The binder covers a surface of loops on a Rieske 2Fe-2S domain-containing protein from Actinomycetes, where acidic side chains and arginines flank a stretch rich in proline and threonine. The binder is an antibody Fv, and each mutant below is made from, and compared with, the best design so far. All structures and outcomes here are computed predictions, plausible but untested by experiment.

Target sequence: MTDVEYRYVARSGQVPEGVVRRFFVDGGEAGEVEIALARSEGVVHAMSNYCTHLDCLLSSGRVTEDGLLCSCHGSVFDYADGEPITPPATRPVQVYPVKEEDGRVLVAVPPGARPPGPRRRRHQGVG

Starting design: VH: EVQLVQSGAEVKKPGASVKVSCKASGYTRTSRYIHWVRQAPGQGLEWIGGIISKSGYAYYRRKFQGRVTMTADTSTSTVYMELSSLRSEDTAVYYCARIVWLGYGDVSVLAYWGQGTLVTVSS VL: DVQVTQSPSSLSASVGDRVTITCRSSQSVYPYYDGNYLSWYLHKPGKAPQLLIYDISNRASGVPDRFSGSGSGTDFTLTISSLQPEDFATYYCLQGNVFSNTFGQGTKVEIK

Co-folded model of the target and the binder:
């Protein structure tokens, strides 16, 4: 916990209750990490912005009582650990530590977190 | 330490139902996946299905669809598997197992197993 | 449903022998996040099954180095490089994901 650096990502007001939005955080060795911030029951959660089913953006989804609903095929992910609660996704989404203080949302990308973006796509090879 | 303790052996007649319990201890979360696997005498392991204990969402192998029901009681950290319309070929040892995520946190395995429950179906 | 076939169904071997067990699946195991996993389990009489290998080739914690897994696509292999007396058991491959799994029929290894 003390080995990870929290970075400013957003004002608290940018993630109101029941809202999910896309943000970016500096992941150090992981590079820039695209994340979804979602507020449910007053708590802000941070996870990779890519559904593990077909790389749909989780920021285009919906906050539900049970978890974050992916907009494409209906996968739902647990806020606390990113585990799939509802198929078709069968793998967890990477979650990130988050804290909220002084009207600011701070997120950490611990060492060994997954690289940014969809892990099966070759983004550098599109050239 | 995670431990899965199953209910005791059962003897049933054809056409009856059996409900086997699987109680988890040594952890406080109820959001884990519990799977059920059986082995009939002289046969291999057969996956039956699983349940997400927190939500109660259950999923079953097609062969068992319609005869198996899995439920969870989060207040007691217990999952149940009920198999109905029993036949002699349902005689087996039934195991519950807890999923753990390995690799880069993205590969599910059956890591912790209960001791097994013998269900005997005889006329 | 995915079908999984193991070969051989049984074998006898001496202590120190190299043992190879194969597993074939009707569905390809993909290395992508929407693909299935393949794992190997050991089962001894009177005991619960035990994980040996996960995701094709990774040994579970506490599993001796003599166990190794390999393969791709539809064909996979569990190898025991030098069979020990404690290795007599039935071995199973498991192909699937968190919501759907299929065991192979098992391979009984007897030590002579």
């Amino acid at each position: 916990m003390t080995d990870v650096e929290y970075r400013y990502v957003a004002r608290s007001g940018q993630v109101p209750e029941g809202v999910v939005r896309r943000f970016f955080v500096d992941g150090g060795e992981a590079g820039e990490v695209e994340i979804a911030l979602a507020r449910s029951e007053g708590v802000v959660h941070a996870m990779s912005n890519y559904c593990t089913h077909l790389d749909c953006l989780l920021s285009s989804g919906r906050v539900t009582e049970d978890g974050l609903l992916c907009s494409c095929h209906g996968s739902v992910f647990d806020y606390a650990d990113g585990e799939p609660i509802t198929p078709p996704a069968t793998r967890p989404v990477q979650v990130y530590p988050v804290k909220e203080e002084d009207g600011r949302v701070l997120v950490a990308v611990p060492p060994g977190a997954r690289p940014p973006g969809p892990r099966r796509r070759r983004h550098q090879g599109v050239g | 330490e995670v431990q899965l303790v199953q209910s005791g052996a059962e003897v049933k007649k054809p056409g009856a139902s059996v409900k086997v319990s699987c109680k988890a201890s040594g952890y406080t979360r109820t959001s884990r996946y519990i799977h059920w696997v059986r082995q009939a005498p002289g046969q291999g392991l057969e996956w039956i299905g699983g349940i997400i204990s927190k939500s109660g969402y259950a999923y079953y192998r097609r062969k068992f669809q319609g005869r198996v029901t899995m439920t969870a009681d989060t207040s007691t950290s217990t999952v149940y598997m009920e198999l109905s319309s029993l036949r002699s070929e349902d005689t087996a040892v039934y195991y519950c197992a807890r999923i753990v995520w390995l690799g880069y946190g993205d590969v599910s395995v059956l890591a912790y197993w209960g001791q097994g429950t013998l269900v005997t179906v005889s006329s | 449903d995915v079908q999984v076939t193991q070969s051989p169904s049984s074998l006898s071997a001496s202590v120190g022998d190299r043992v190879t067990i194969t597993c074939r699946s009707s569905q390809s195991v993909y290395p992508y996040y929407d693909g299935n996993y393949l794992s190997w389990y050991l089962h001894k009489p009177g005991k619960a099954p035990q994980l040996l290998i996960y995701d094709i080739s990774n040994r579970a914690s506490g599993v001796p180095d003599r166990f190794s897994g390999s393969g791709s696509g539809t064909d996979f292999t569990l190898t025991i490089s030098s069979l020990q007396p404690e290795d007599f058991a039935t071995y199973y491959c498991l192909q699937g994901n968190v919501f759907s799994n299929t065991f192979g029929q098992g391979t009984k290894v007897e030590i002579k």

Binder residues carry H: for the heavy chain or L: for the light chain, while unprefixed residues, such as E83 or L54, belong to the target. Numbering is sequential along each chain.

## Mutant 1

Problem: What is the expected binding outcome of H:Y57E/L:Y33V/L:V98L?

Solution: Probably diminished binding. In CDR-H2, H:Y57 rests against P87, which the glutamate only grazes. In CDR-L1, L:V33 keeps its backbone hydrogen bond to R91 and trades contact with R119 for R91, R120 and R122. In CDR-L3, L:L98 meets T90 as the valine does. H:W101 and L:F99 also lose contact with P84. Weaker packing of aromatic rings against prolines may be the cost, though no mutation is isolated.

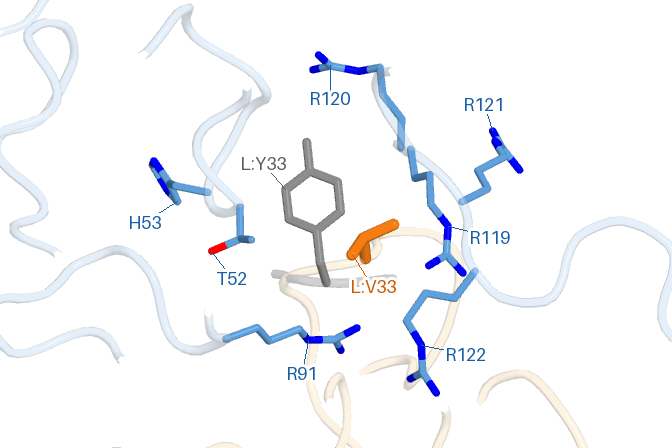
L:Y33V near R91, R119, R120 and R122, with the old side chain gray, the new one orange and target residues blue. In every panel, a dashed line is a polar contact in that particular model; some don't hold up in repeat predictions, and the text doesn't count them.

## Mutant 2

Problem: Would L:P31D make a stronger or weaker binder?

Solution: Neither; predicted binding is comparable to before. This CDR-L1 proline has no lasting contact with the target, and aspartate only brushes H123. Nearby, L:Y33 loses its backbone hydrogen bond to R91 at no apparent net cost.

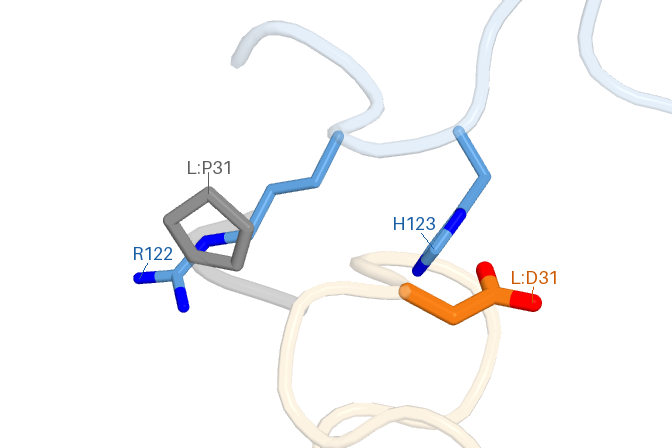
L:P31D near R122 and H123, with the old binder laid onto the new pose.

## Mutant 3

Problem: Does H:Y104M/L:Y33E/L:V98Q lose or gain affinity?

Solution: It is predicted to lose a great deal. Beforehand, H:Y104 in CDR-H3 lies against R114 and hydrogen-bonds to it through the backbone, L:Y33 leans on R119, and L:V98 meets T90. The mutant cannot be placed reliably on the target, so its contacts are unknown. Removing aromatic rings from beside arginines may contribute.

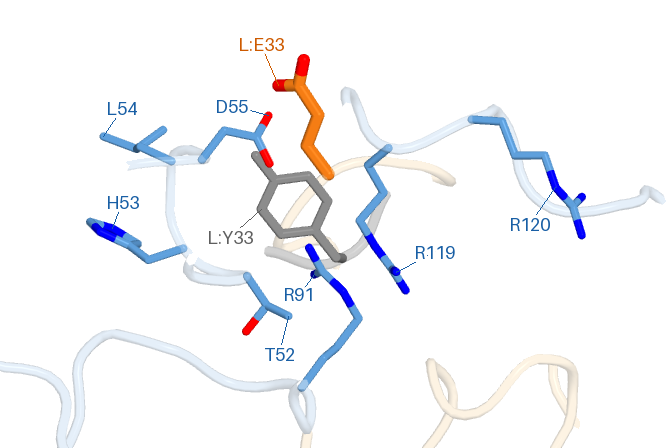
L:Y33E, shown with target residues including D55, R91 and R119.

## Mutant 4

Problem: True or false: H:S31I/L:Y32E/L:Y37F strengthens binding.

Solution: False; modelled binding is essentially unchanged, and the starting design stays. H:S31 in CDR-H1 only skims E83, and isoleucine finds no steady partner. In CDR-L1, L:E32 loses a backbone hydrogen bond to R91, as do H:D106 and L:G35. L:F37 still lies against R91 but lacks the hydroxyl that bonds to the backbone of T90. H:R32 gains packing against E83, yet the contacts do not readily explain why the losses cost so little.

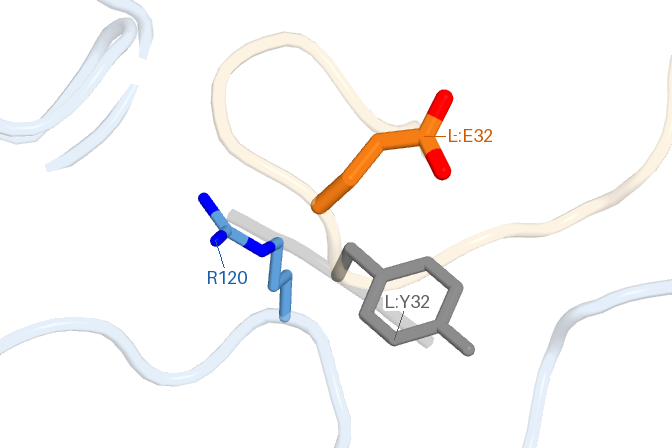
L:Y32E, shown with R120.

## Mutant 5

Problem: What should we expect from L:D34G?

Solution: Probably improved binding, making this the best design so far. The CDR-L1 aspartate sits loosely near T52, H53, L54, R91 and R120, while glycine just brushes T52 and T90. Elsewhere, H:R32 settles against E83 and L:Y33 against P118, although H:D106 loses its salt bridge to R119. In this background, glycine's flexibility may help its neighbours fit.

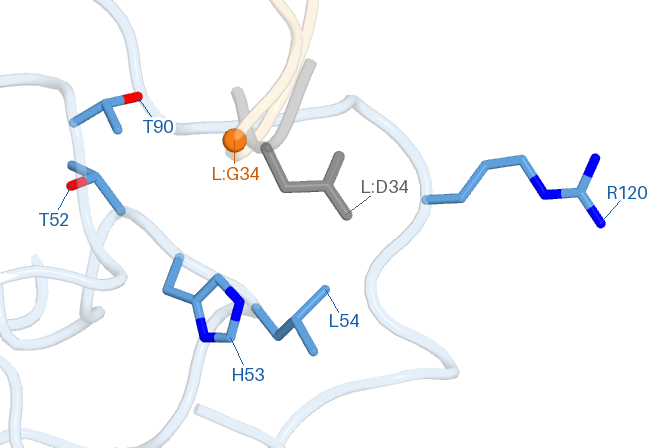
L:D34G, shown with T52, H53, L54, T90 and R120.

## Mutant 6

Problem: If H:Y33L were made, would you call the result stronger or weaker?

Solution: Much weaker, by prediction. This CDR-H1 tyrosine lies against E83 and hydrogen-bonds to the backbone of P84. Leucine hardly reaches E83, and its side chain cannot form that bond. The binder shifts, bringing H:K54 against D66 and I85, and the salt bridge from H:R32 to E83 is lost. The tyrosine's ring and polar tip seem to hold the binder in position.

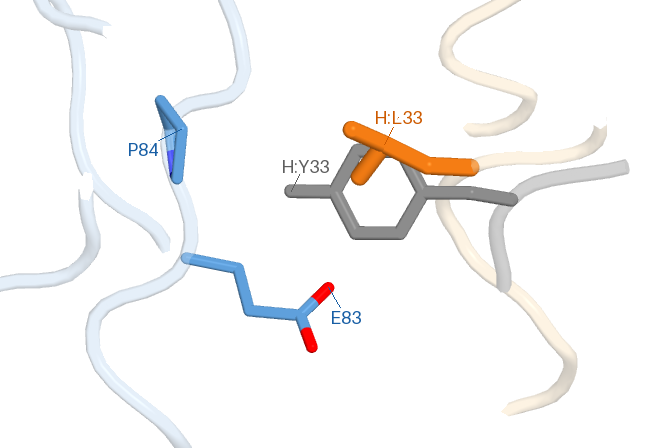
H:Y33L, shown with E83 and P84.

## Mutant 7

Problem: Can you tell whether H:Y33R/L:G35D/L:F99R gains or loses affinity?

Solution: Its computed affinity falls sharply. The mutations remove the tyrosine beside E83 and P84, a CDR-L1 glycine whose backbone bonds to R91, and the CDR-L3 phenylalanine covering P84, P87 and T90. No dependable bound structure emerges. Arginines are probably poor substitutes for rings on this proline-rich loop, but the blame cannot be divided.

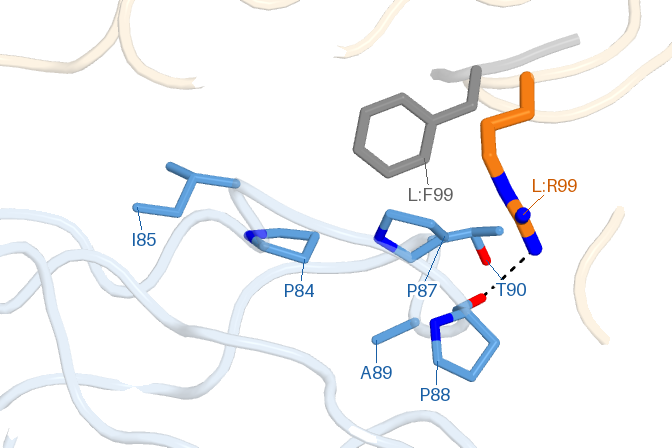
L:F99R, shown with target residues including P84, P87 and T90.

## Mutant 8

Problem: True or false: H:Y33H strengthens binding to the target.

Solution: False; predicted binding gets weaker. Histidine keeps the hydrogen bond to the backbone of P84 but loses the packing against E83, and H:R32 loses both its packing and its salt bridge there. The penalty is milder than with leucine, suggesting that the hydrogen bond and tyrosine's larger ring each contribute.

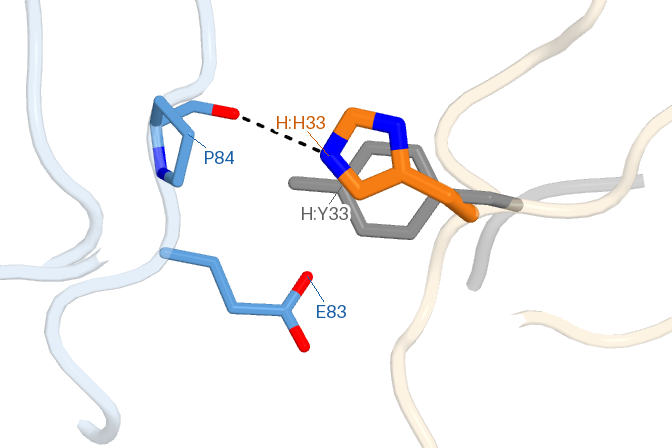
H:Y33H, shown with E83 and P84.

## Mutant 9

Problem: What is the expected outcome of H:W101Y/H:G105Y/L:G34D?

Solution: Probably diminished binding. H:W101 in CDR-H3 hydrogen-bonds to E83 and spreads across E83, P84, R91 and P92. The smaller tyrosine retains packing only with E83 and P92, and bonds to the backbone of T90 instead. H:Y105 reaches R122 and gains a backbone hydrogen bond to R91 as H:D106 loses one, while L:D34 merely grazes H53 and L54. Losing tryptophan's broad face is a plausible cause, though it is not tested alone.

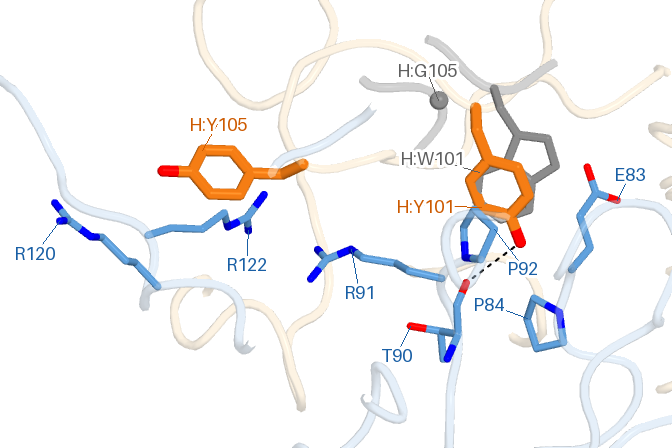
H:W101Y/H:G105Y, shown with target residues including E83, P84, R91, P92 and R122.

## Mutant 10

Problem: Would you call L:G34Y a stronger or weaker binder?

Solution: Neither; it is modelled as comparable, so glycine stays. Where glycine makes little contact, tyrosine presses against T52, D55 and R119, hydrogen-bonding to D55 and the backbone of R119. L:Y33 loses P118. That loss or reduced loop flexibility might offset the gains.

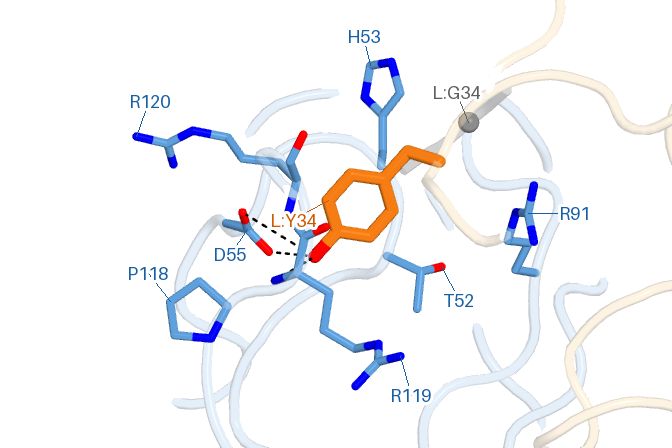
L:G34Y, shown with target residues including T52, D55, P118 and R119.

## Mutant 11

Problem: Does H:Y57F/H:G105I/L:Y30G gain or lose affinity relative to the best design so far?

Solution: It is expected to lose heavily. H:F57 keeps the contact with P87, and H:I105 adds a backbone hydrogen bond to R91. In CDR-L1, L:Y30G removes a glancing contact with R91, and L:G35 loses its backbone bond to that arginine. These modest changes do not explain so large a drop. Removing one glycine and adding another may alter the shapes the loops prefer.

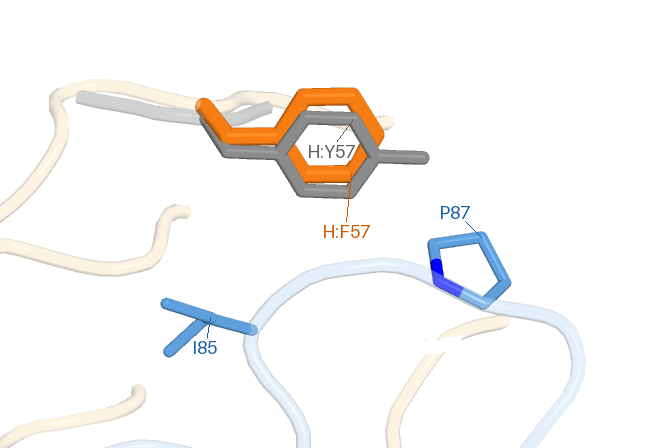
H:Y57F, shown with I85 and P87.

## Mutant 12

Problem: True or false: H:Y33L/L:G34L/L:F99Q strengthens binding.

Solution: False; predicted binding is far weaker, and the mutant has no trustworthy placement on the target. H:Y33L is already very damaging alone. Glutamine also replaces the ring covering P84, P87 and T90, and leucine replaces the glycine near T52, but their separate effects are unknown.

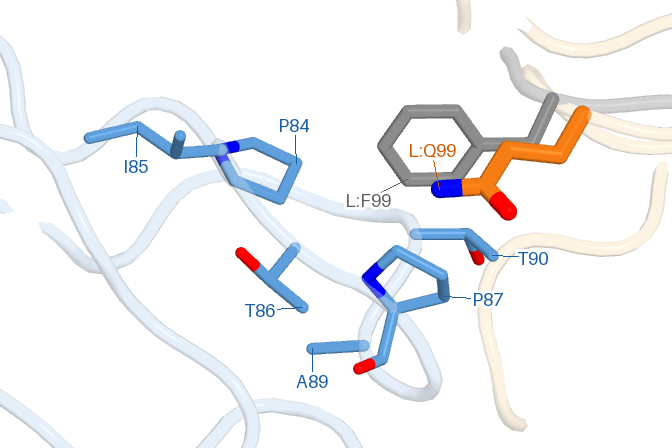
L:F99Q near P84, P87 and T90, with the mutant laid onto the earlier design's pose.

## Mutant 13

Problem: What binding outcome do you expect from H:I52N/L:P31D/L:G34D?

Solution: Probably much improved binding, and this becomes the best design so far. H:I52 in CDR-H2 sits against I85, whereas asparagine only brushes E83 and I85. Both light-chain positions go from faint contacts to no steady contact.

The gains appear among the neighbours. H:S31 and the backbone of H:R32 now hydrogen-bond to E83, replacing the arginine's salt bridge and packing there, and H:Y57 trades P87 for a hydrogen bond to D66. Asparagine may let the heavy-chain loops resettle, since L:P31D alone is neutral and aspartate at light-chain position 34 trails glycine in the earlier background. Still, H:I52N is not tested alone, so the credit belongs to the combination.

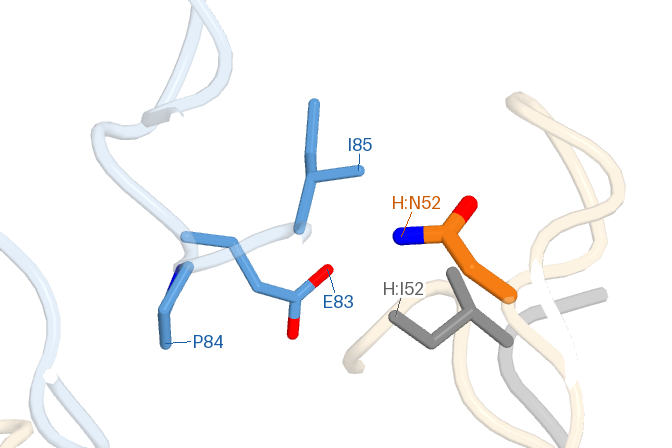
H:I52N, shown with E83, P84 and I85.

## Mutant 14

Problem: If H:G105E were made, would binding be stronger or weaker?

Solution: Neither; the prediction is comparable, and the mutation is not kept. This CDR-H3 glycine only skims P92, while glutamate forms a salt bridge with R91. There are other gains, including a hydrogen bond from L:Y37 to T90, but H:D106 loses its hold on R91 and H:Y33 its packing against E83. The changes appear to cancel.

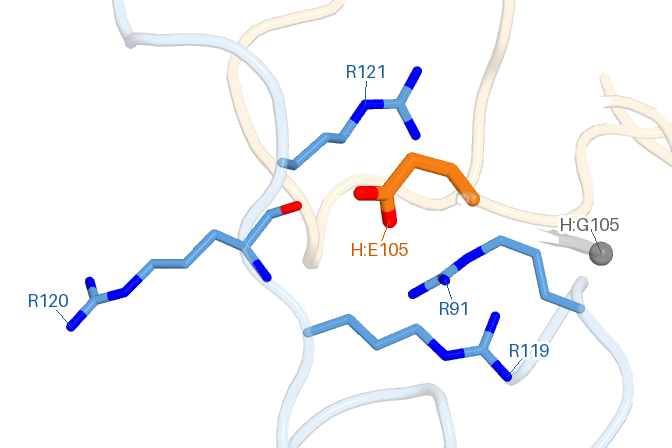
H:G105E with R91, R119, R120 and R121, with the old binder laid onto the new pose.

## What this target wants

Mutant 13 is the best design overall, predicted to bind far better than the start. Because L:G34D reverses L:D34G, it differs from the start only by H:I52N/L:P31D.

Final design: VH: EVQLVQSGAEVKKPGASVKVSCKASGYTRTSRYIHWVRQAPGQGLEWIGGINSKSGYAYYRRKFQGRVTMTADTSTSTVYMELSSLRSEDTAVYYCARIVWLGYGDVSVLAYWGQGTLVTVSS VL: DVQVTQSPSSLSASVGDRVTITCRSSQSVYDYYDGNYLSWYLHKPGKAPQLLIYDISNRASGVPDRFSGSGSGTDFTLTISSLQPEDFATYYCLQGNVFSNTFGQGTKVEIK

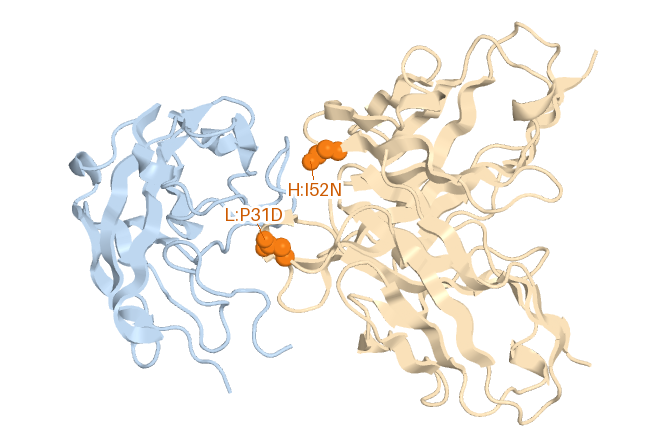
The final complex, with the target pale blue, the binder pale orange and side chains that differ from the start as orange spheres.

The predictions favor aromatic side chains along the target loop from E83 to P92. The clearest case is H:Y33, whose ring meets E83 while its hydroxyl bonds to the loop's backbone; leucine and histidine both fall short. H:W101 spans E83, P84, R91 and P92, and L:F99 covers P84 through P87 and T90. Both look worth keeping, though they are replaced only alongside other mutations.

Around this core, the favored design has small polar side chains at H:N52 and H:S31 near E83, and a hydroxyl on H:Y57 for D66. Charges pair up too, with H:R32 and H:K54 facing D78, and H:D106 facing R114.

The predictions argue against swapping the central rings for smaller or charged side chains. They also give little reason to add contacts for their own sake, since neither new hydrogen bonds from L:Y34 nor a salt bridge from H:E105 improves modelled binding.